User: A phenylalanine sits amid charged side chains on one helix of my target, a DUF4240 domain-containing protein from unclassified Candidatus Omnitrophota. An 86-residue minibinder is modelled against that surface.

Target: MNEQEFWAYCDELRKYPGNYADGDRLPREIVIQMGELLLQKRVSPRAQTTIMMTLAHQWRSKEALKYLKAYNQMQDDEGMRIFTQFAIEECRW

Starting binder: MSRSRRELRRLLRLAVKLKRAPVRDPERMAAAVEEAAEEAARVVEDGLEPLFEGILNILVDVYRRVRGDEAARELEAEVRRVYRER

Structure prediction before any mutation:
């Protein structure tokens, strides 16, 4: 999955009830693809925050939490660190 | 913790709360989104732009659900104007 494919997937999700960052349970394969894309750090900041909120709403997902924690360890930006920590808290719910 | 960081953390929590809330009063929800987005633009300091962008992203999506695509684009443009002009 690349960033263009990620945005296309988000647009598809918006056709159905729910919001873009939303808590619909995604297939495990999609969670993995989004997590791998997040760790590449080759996507725009907007894509990064959108992926994180999408993963945060996969409540109790071991995969989503793993990716969020891995991404958090790569952070040296205070603002992004705060956002990522919030996403981790949301995911653990 | 700076006031900007504290306020942006509060606004992030509010944004998620608004995202999860059922739409009972669209005009009231739209007003709450507008107020939160403009406040985020006013309080953000250098170094916290990614947090502001994340908050704005959430709030614009809530606004889109309530008021539609064009209104959401107009809100984002206005909020970015507030940010530039502060």
């Amino acid at each position: 999955m690349n960033e263009q494919e990620f945005w296309a997937y988000c647009d598809e999700l918006r056709k159905y009830p729910g919001n873009y960052a939303d808590g619909d349970r995604l297939p495990r394969e999609i969670v993995i693809q989004m997590g791998e894309l997040l760790l590449q750090k080759r996507v725009s900041p907007r894509a990064q925050t959108t992926i994180m909120m999408t993963l945060a709403h996969q409540w109790r997902s071991k995969e989503a939490l793993k990716y969020l924690k891995a991404y958090n360890q790569m952070q040296d930006d205070e603002g992004m660190r705060i956002f990522t920590q919030f996403a981790i808290e949301e995911c653990r719910w | 913790m700076s006031r900007s960081r504290r306020e942006l953390r509060r606004l992030l929590r509010l944004a998620v709360k608004l995202k999860r809330a059922p739409v009972r009063d669209p005009e009231r929800m739209a007003a709450a989104v507008e107020e939160a987005a403009e406040e985020a633009a006013r309080v953000v300091e250098d170094g916290l732009e990614p947090l502001f962008e994340g908050i704005l992203n959430i709030l614009v999506d809530v606004y889109r659900r309530v008021r539609g695509d064009e209104a959401a684009r107009e809100l984002e443009a206005e909020v970015r104007r507030v940010y530039r002009e502060r």

How do the two meet?

Advisor: All structures and binding effects here are computed estimates, with no experimental test behind them. That phenylalanine is the target's Phe86, which forms a hydrophobic patch with Met53, Ile82 and Phe83. The target's Glu78, Glu89 and Glu90 lie around it. The binder approaches mainly with its first and third helices.

User: The first variant changes binder Leu12 to Met and Arg65 to Tyr. Leu12 rests on the target's Phe83 and Phe86, while Arg65 has no lasting contact. What happens?

Advisor: It underperforms the starting design in silico and yields no reliable binding pose. Flexible methionine may fit the rings less well than leucine, but the two substitutions cannot be judged separately.

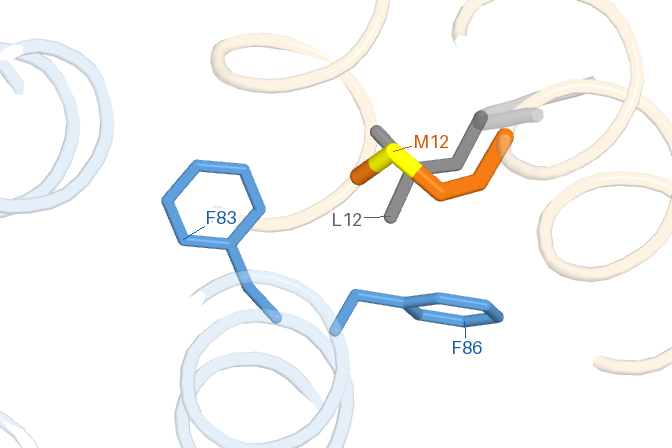
Binder Leu12 to Met beside target Phe83 and Phe86, with the old side chain gray, the new one orange and target residues blue. Each close-up shows one of several predicted models, with close polar atoms joined by dashes; some don't hold up in repeat predictions, and the text doesn't count them.

User: What about Leu12 to Tyr alone, against those same phenylalanines?

Advisor: The predicted gain is large, and this variant becomes the incumbent, the design to beat. Tyr12 keeps both phenylalanines, reaches the target's Met53 and Glu90, and hydrogen-bonds to Glu90. Its ring probably fills the hydrophobic patch while its hydroxyl satisfies the acidic rim.

The pose shifts too. Binder Arg9 gains target Phe86 and a salt bridge with Glu89, binder Val16 moves from Phe86 to Glu90, and binder Arg5 gives up its salt bridge with target Glu78.

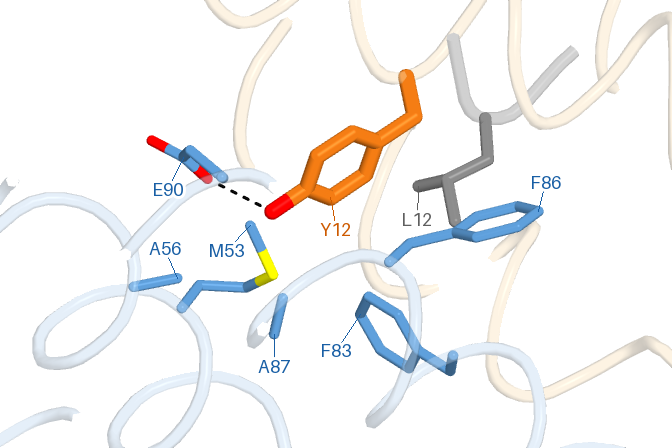
Binder Leu12 to Tyr, with target Met53, Phe83, Phe86 and Glu90.

User: Next come Val23 to Ile, in a binder loop, and Val62 to Ala, in the third helix. Neither valine touches the target consistently.

Advisor: The pair is predicted to be advantageous, so both join Tyr12 in the incumbent. The new residues also lack steady target contacts, leaving the gain unexplained by the interface. The binder's internal packing might change, and either substitution could be responsible.

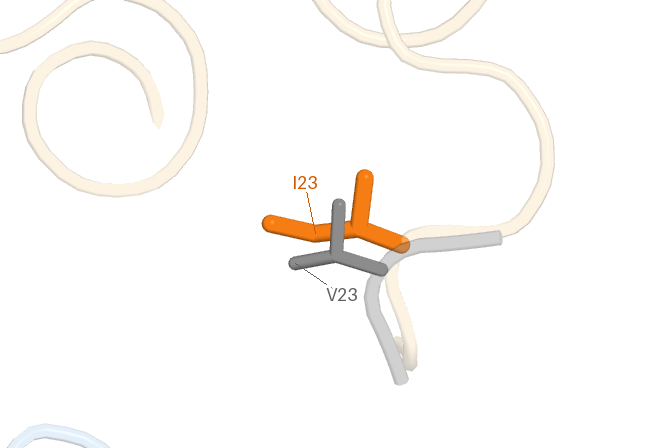
Binder Val23 to Ile, with no target residue near enough to draw.

User: Binder Arg9 lies on target Phe86 and pairs with Glu89, while binder Ala77 has no regular contact. How do Arg9 to Val and Ala77 to Arg fare?

Advisor: The modelled interaction gets much weaker, and the binder cannot be placed with confidence. Valine is short and uncharged, so losing the salt bridge is a plausible cause, though the substitution at 77 may contribute.

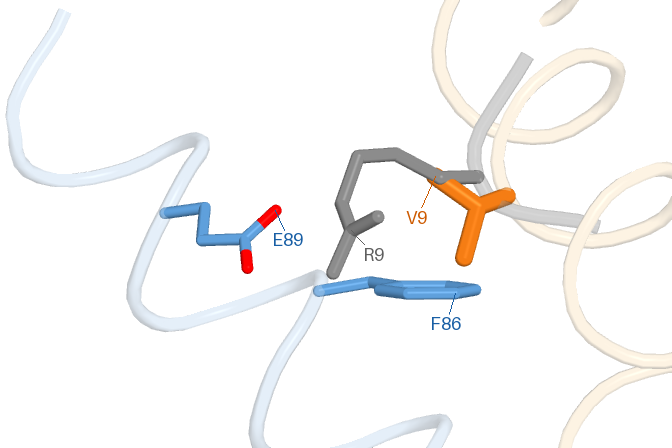
Binder Arg9 to Val, overlaid on the earlier pose, with target Phe86 and Glu89.

User: Suppose binder Arg5, which leans on target Ile82, goes to Gln, and Tyr12 goes to Leu. The tyrosine spans the target's Met53, Phe83, Phe86 and Glu90.

Advisor: That brings a large predicted loss. Gln5 still touches Ile82, but Leu12 reaches only the phenylalanines. The pose shifts, and binder Arg9 leaves target Phe86 and Glu89 for Ile82. Removing the tyrosine is the likelier cause, although this pair cannot establish that.

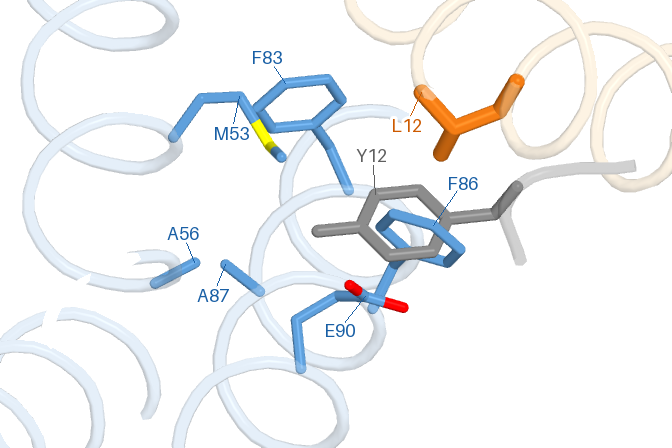
Binder Tyr12 to Leu, with target Met53, Phe83, Phe86 and Glu90.

User: And binder Leu14 to Arg with Pro50 to Asn? Leu14 has no stable contact, and Pro50 sits against the target's Gly79 and Met80.

Advisor: This variant underperforms the incumbent in silico. The new arginine finds no steady partner. Asn50 keeps Met80 and hydrogen-bonds to target Asp77, but loses Gly79. Elsewhere, binder Tyr12 stops packing against target Glu90, and binder Lys19 loses its hydrogen bond to target His57. A new hydrogen bond evidently need not offset losses elsewhere, whichever substitution causes them.

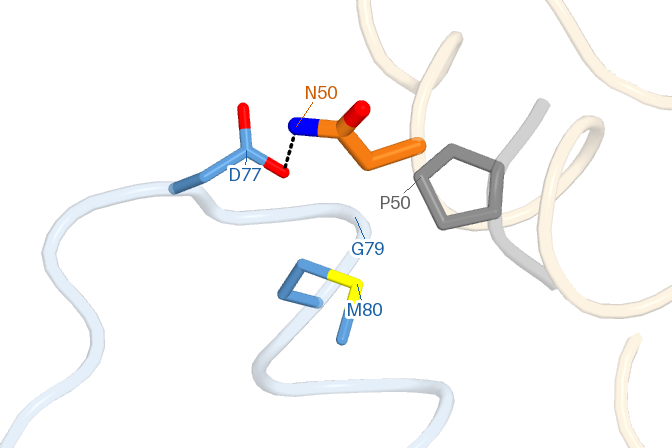
Binder Pro50 to Asn, with target Asp77, Gly79 and Met80.

User: What does Tyr12 to Leu do by itself, given the tyrosine's contacts from target Met53 across to Glu90?

Advisor: It is predicted to be severely damaging. Leucine retains Phe83 and Phe86 but loses Met53 and the Glu90 hydrogen bond. The pose shifts, and binder Val16 slides from target Glu90 back to Phe86. This isolates position 12 and suggests that covering the phenylalanines is only part of its job, with tyrosine's reach and polar tip also helping to set the pose.

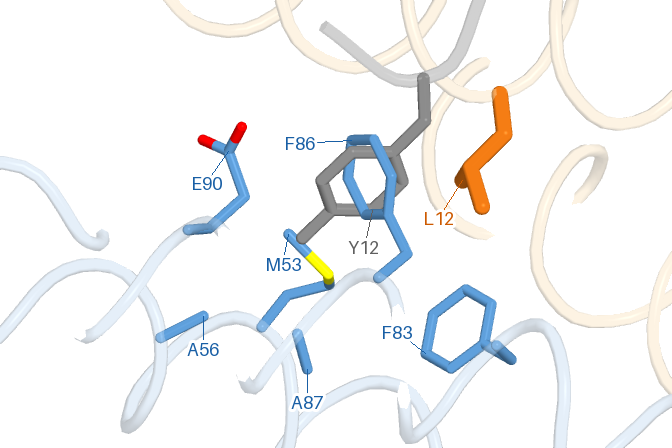
Binder Tyr12 to Leu as a single substitution, with target Met53, Phe83, Phe86 and Glu90.

User: Binder Arg65 only grazes the target's Ala21. What comes of Arg65 to Asn?

Advisor: The modelled interaction gets weaker. Asn65 has no steady contact, binder Arg13 and Val16 lose target Trp93, and Tyr12 loses its packing on target Glu90. So faint an original contact hardly explains this. Asparagine's poor helix propensity might play a part.

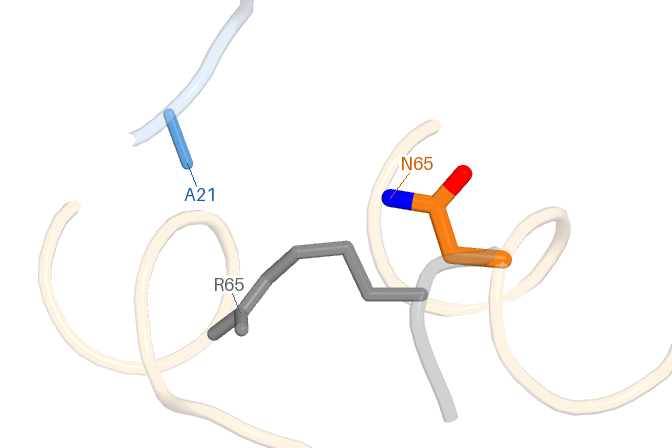
Binder Arg65 to Asn, with target Ala21.

User: Leu48, in a binder loop, nestles against the target's Glu78, Gly79 and Ile82. How does Leu48 to Trp compare?

Advisor: The result is a predicted loss. Trp48 keeps Gly79 and Ile82 but misses Glu78, and binder Pro50 comes away from Gly79. The bulky indole may fit this helix end less closely than leucine.

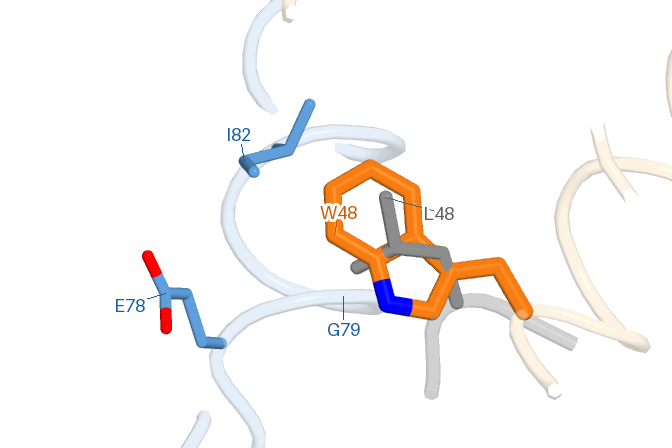
Binder Leu48 to Trp, with target Glu78, Gly79 and Ile82.

User: And Leu48 to Pro, starting from the same contacts?

Advisor: Proline underperforms in silico as well. It touches only target Gly79, which binder Pro50 again loses. Proline has less reach and constrains the backbone. With both a larger and a smaller residue falling short, the position seems to select for shape.

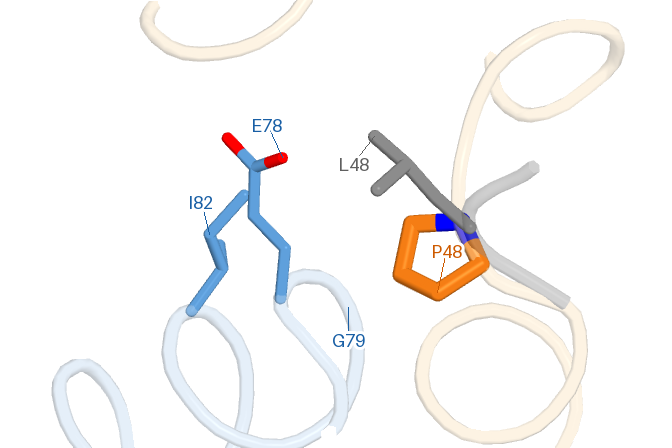
Binder Leu48 to Pro, with target Glu78, Gly79 and Ile82.

User: Now take Tyr12 to Glu with Leu48 to Met. The old residues cover the target's phenylalanine patch and its Glu78 to Ile82 stretch, respectively.

Advisor: The predicted loss is large, and no dependable pose emerges. Glutamate would put a negative charge against hydrophobic rings and near target Glu90, which probably disfavors it. Met48's share is unknown.

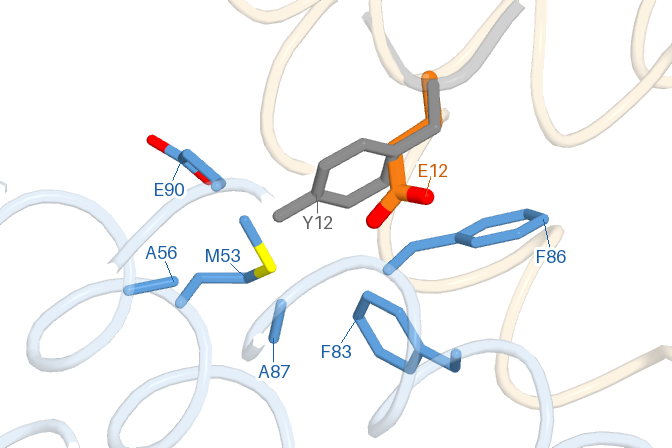
Binder Tyr12 to Glu, overlaid on the earlier pose, with target Met53, Phe83, Phe86 and Glu90.

User: What about Arg9 to Met with Tyr12 to Leu? Both old residues touch target Phe86, with Arg9 also pairing with Glu89 and Tyr12 with Glu90.

Advisor: The combination is predicted to be damaging, and the binder adopts a different pose. Met9 lands on the target's Glu78 and Gly79, and Leu12 on Gly79 and Ile82. Without those polar links, the helix may have little to fix its position. The loss is milder than for Leu12 alone, perhaps because the new arrangement partly compensates.

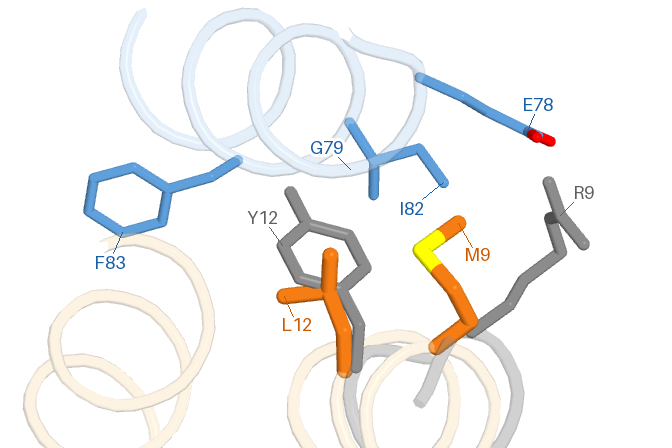
Binder Tyr12 to Leu and Arg9 to Met, with the old binder overlaid on the new pose, beside target Glu78, Gly79, Ile82 and Phe83.

User: How does Pro50 to Val do, where the proline meets target Gly79 and Met80?

Advisor: Valine weakens the modelled interaction. It keeps Met80 and trades Gly79 for target Asp77. Binder Tyr12 loses its packing on target Glu90, and binder Arg64 approaches the like-charged target Arg46. Since the Asn50 variant also loses Gly79, proline's compact ring may seat this end of the third helix best.

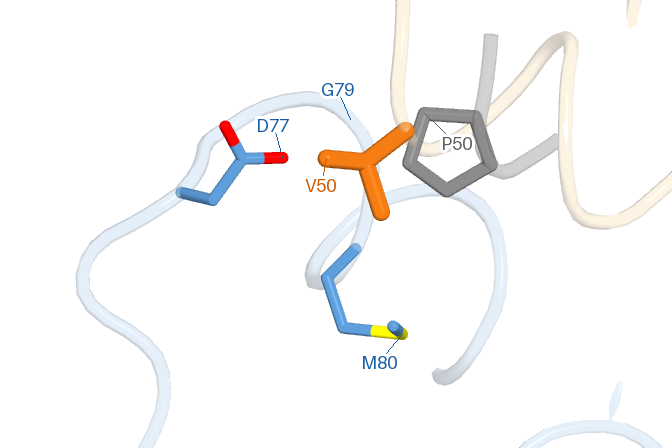
Binder Pro50 to Val, with target Asp77, Gly79 and Met80.

User: Binder Arg20 hydrogen-bonds to the backbone of target His57 and lies against Trp59. Binder Leu51 contacts target Phe83 and Phe86. What follows from Arg20 to Met with Leu51 to Trp?

Advisor: This variant badly underperforms in silico, with no trustworthy pose. Methionine cannot donate arginine's hydrogen bond, and tryptophan may crowd the space beside the phenylalanines. Either or both could account for the loss.

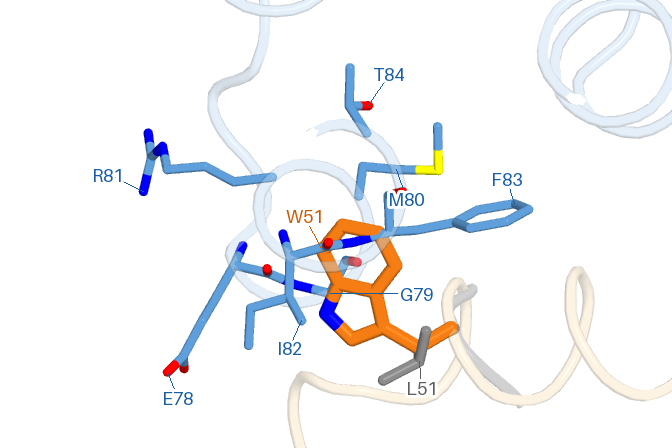
Binder Leu51 to Trp, overlaid on the earlier pose, with target residues Glu78 through Thr84.

User: Consider Arg5 to Ser with Leu8 to Met. These binder residues rest on target Ile82 and Phe86, respectively.

Advisor: They are predicted to be tolerated, leaving the outcome about level and the incumbent in place. Ser5 just brushes Ile82 and Phe86, Met8 only skims Phe86, and binder Met1 picks up a contact with that ring. This end of the helix seems forgiving, though Met1 may be compensating.

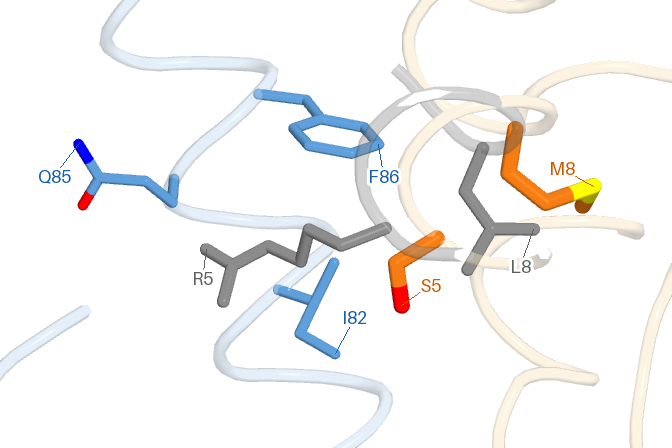
Binder Arg5 to Ser and Leu8 to Met, with target Ile82, Gln85 and Phe86.

User: What about Arg9 to Met alone, at the position touching target Phe86 and Glu89?

Advisor: The modelled interaction becomes far weaker. Met9 still lies on Phe86, but the Glu89 salt bridge is gone, and binder Arg13 loses target Trp93. Because the Phe86 contact survives, the charge looks like the important missing feature, consistent with the Val9 variant.

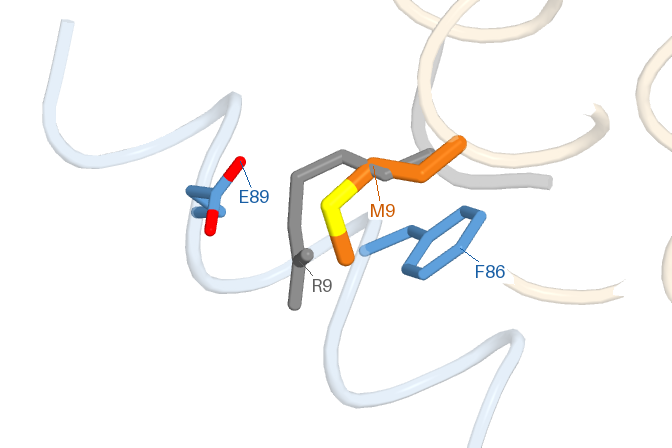
Binder Arg9 to Met, with target Phe86 and Glu89.

User: Then there are Leu8 to Ile and Arg65 to Lys, where the old residues touch target Phe86 and, faintly, Ala21.

Advisor: The prediction is essentially unchanged, so neither is carried forward. Ile8 keeps Phe86, Lys65 has no steady partner, and binder Arg5 regains its salt bridge with target Glu78 without net benefit. Both substitutions preserve the original chemistry, which probably explains the tolerance.

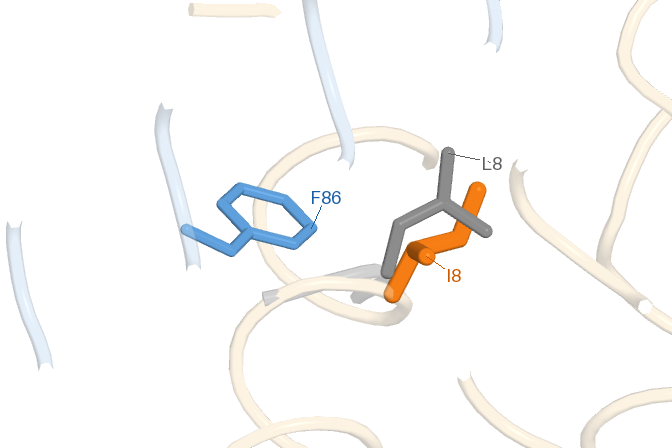
Binder Leu8 to Ile, with target Phe86.

User: Binder Val16 sits against the target's Glu90 and Trp93. What does Val16 to Glu do?

Advisor: It is predicted to be highly damaging, and the complex has no convincing pose. A carboxylate here would probably repel Glu90 and replace a nonpolar contact with the tryptophan.

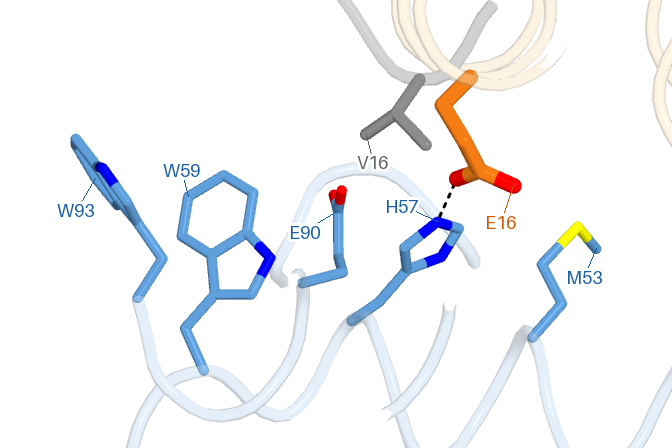
Binder Val16 to Glu, with target Met53, His57, Trp59, Glu90 and Trp93.

User: Which design is best overall?

Advisor: The incumbent carrying Leu12 to Tyr, Val23 to Ile and Val62 to Ala. It far outperforms the start in silico and has a confidently predicted interface.

Final binder: MSRSRRELRRLYRLAVKLKRAPIRDPERMAAAVEEAAEEAARVVEDGLEPLFEGILNILVDAYRRVRGDEAARELEAEVRRVYRER

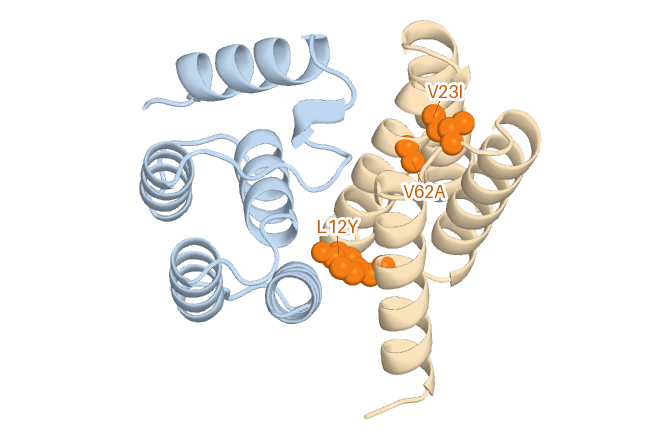
The final complex, with the target pale blue, the binder pale orange and side chains that differ from the start as orange spheres.

User: What does this target want from a binder?

Advisor: The predictions favor a helix that covers the hydrophobic patch and complements its acidic rim. The best-supported choices are tyrosine at binder position 12, spanning target Met53, Phe83 and Phe86 while hydrogen-bonding to Glu90, and arginine at 9, pairing with target Glu89. A small nonpolar residue suits binder position 16, beside target Glu90 and Trp93. Binder Leu48 and Pro50 fit the surface around target Gly79. Keeping binder Arg20 and Leu51 is also favored, though they are only changed together, while binder positions 5 and 8 allow some latitude.

The predictions disfavor acidic side chains near target Glu90, removing the charge at binder position 9, shrinking 12 to leucine, tryptophan or proline at 48, and asparagine at 65.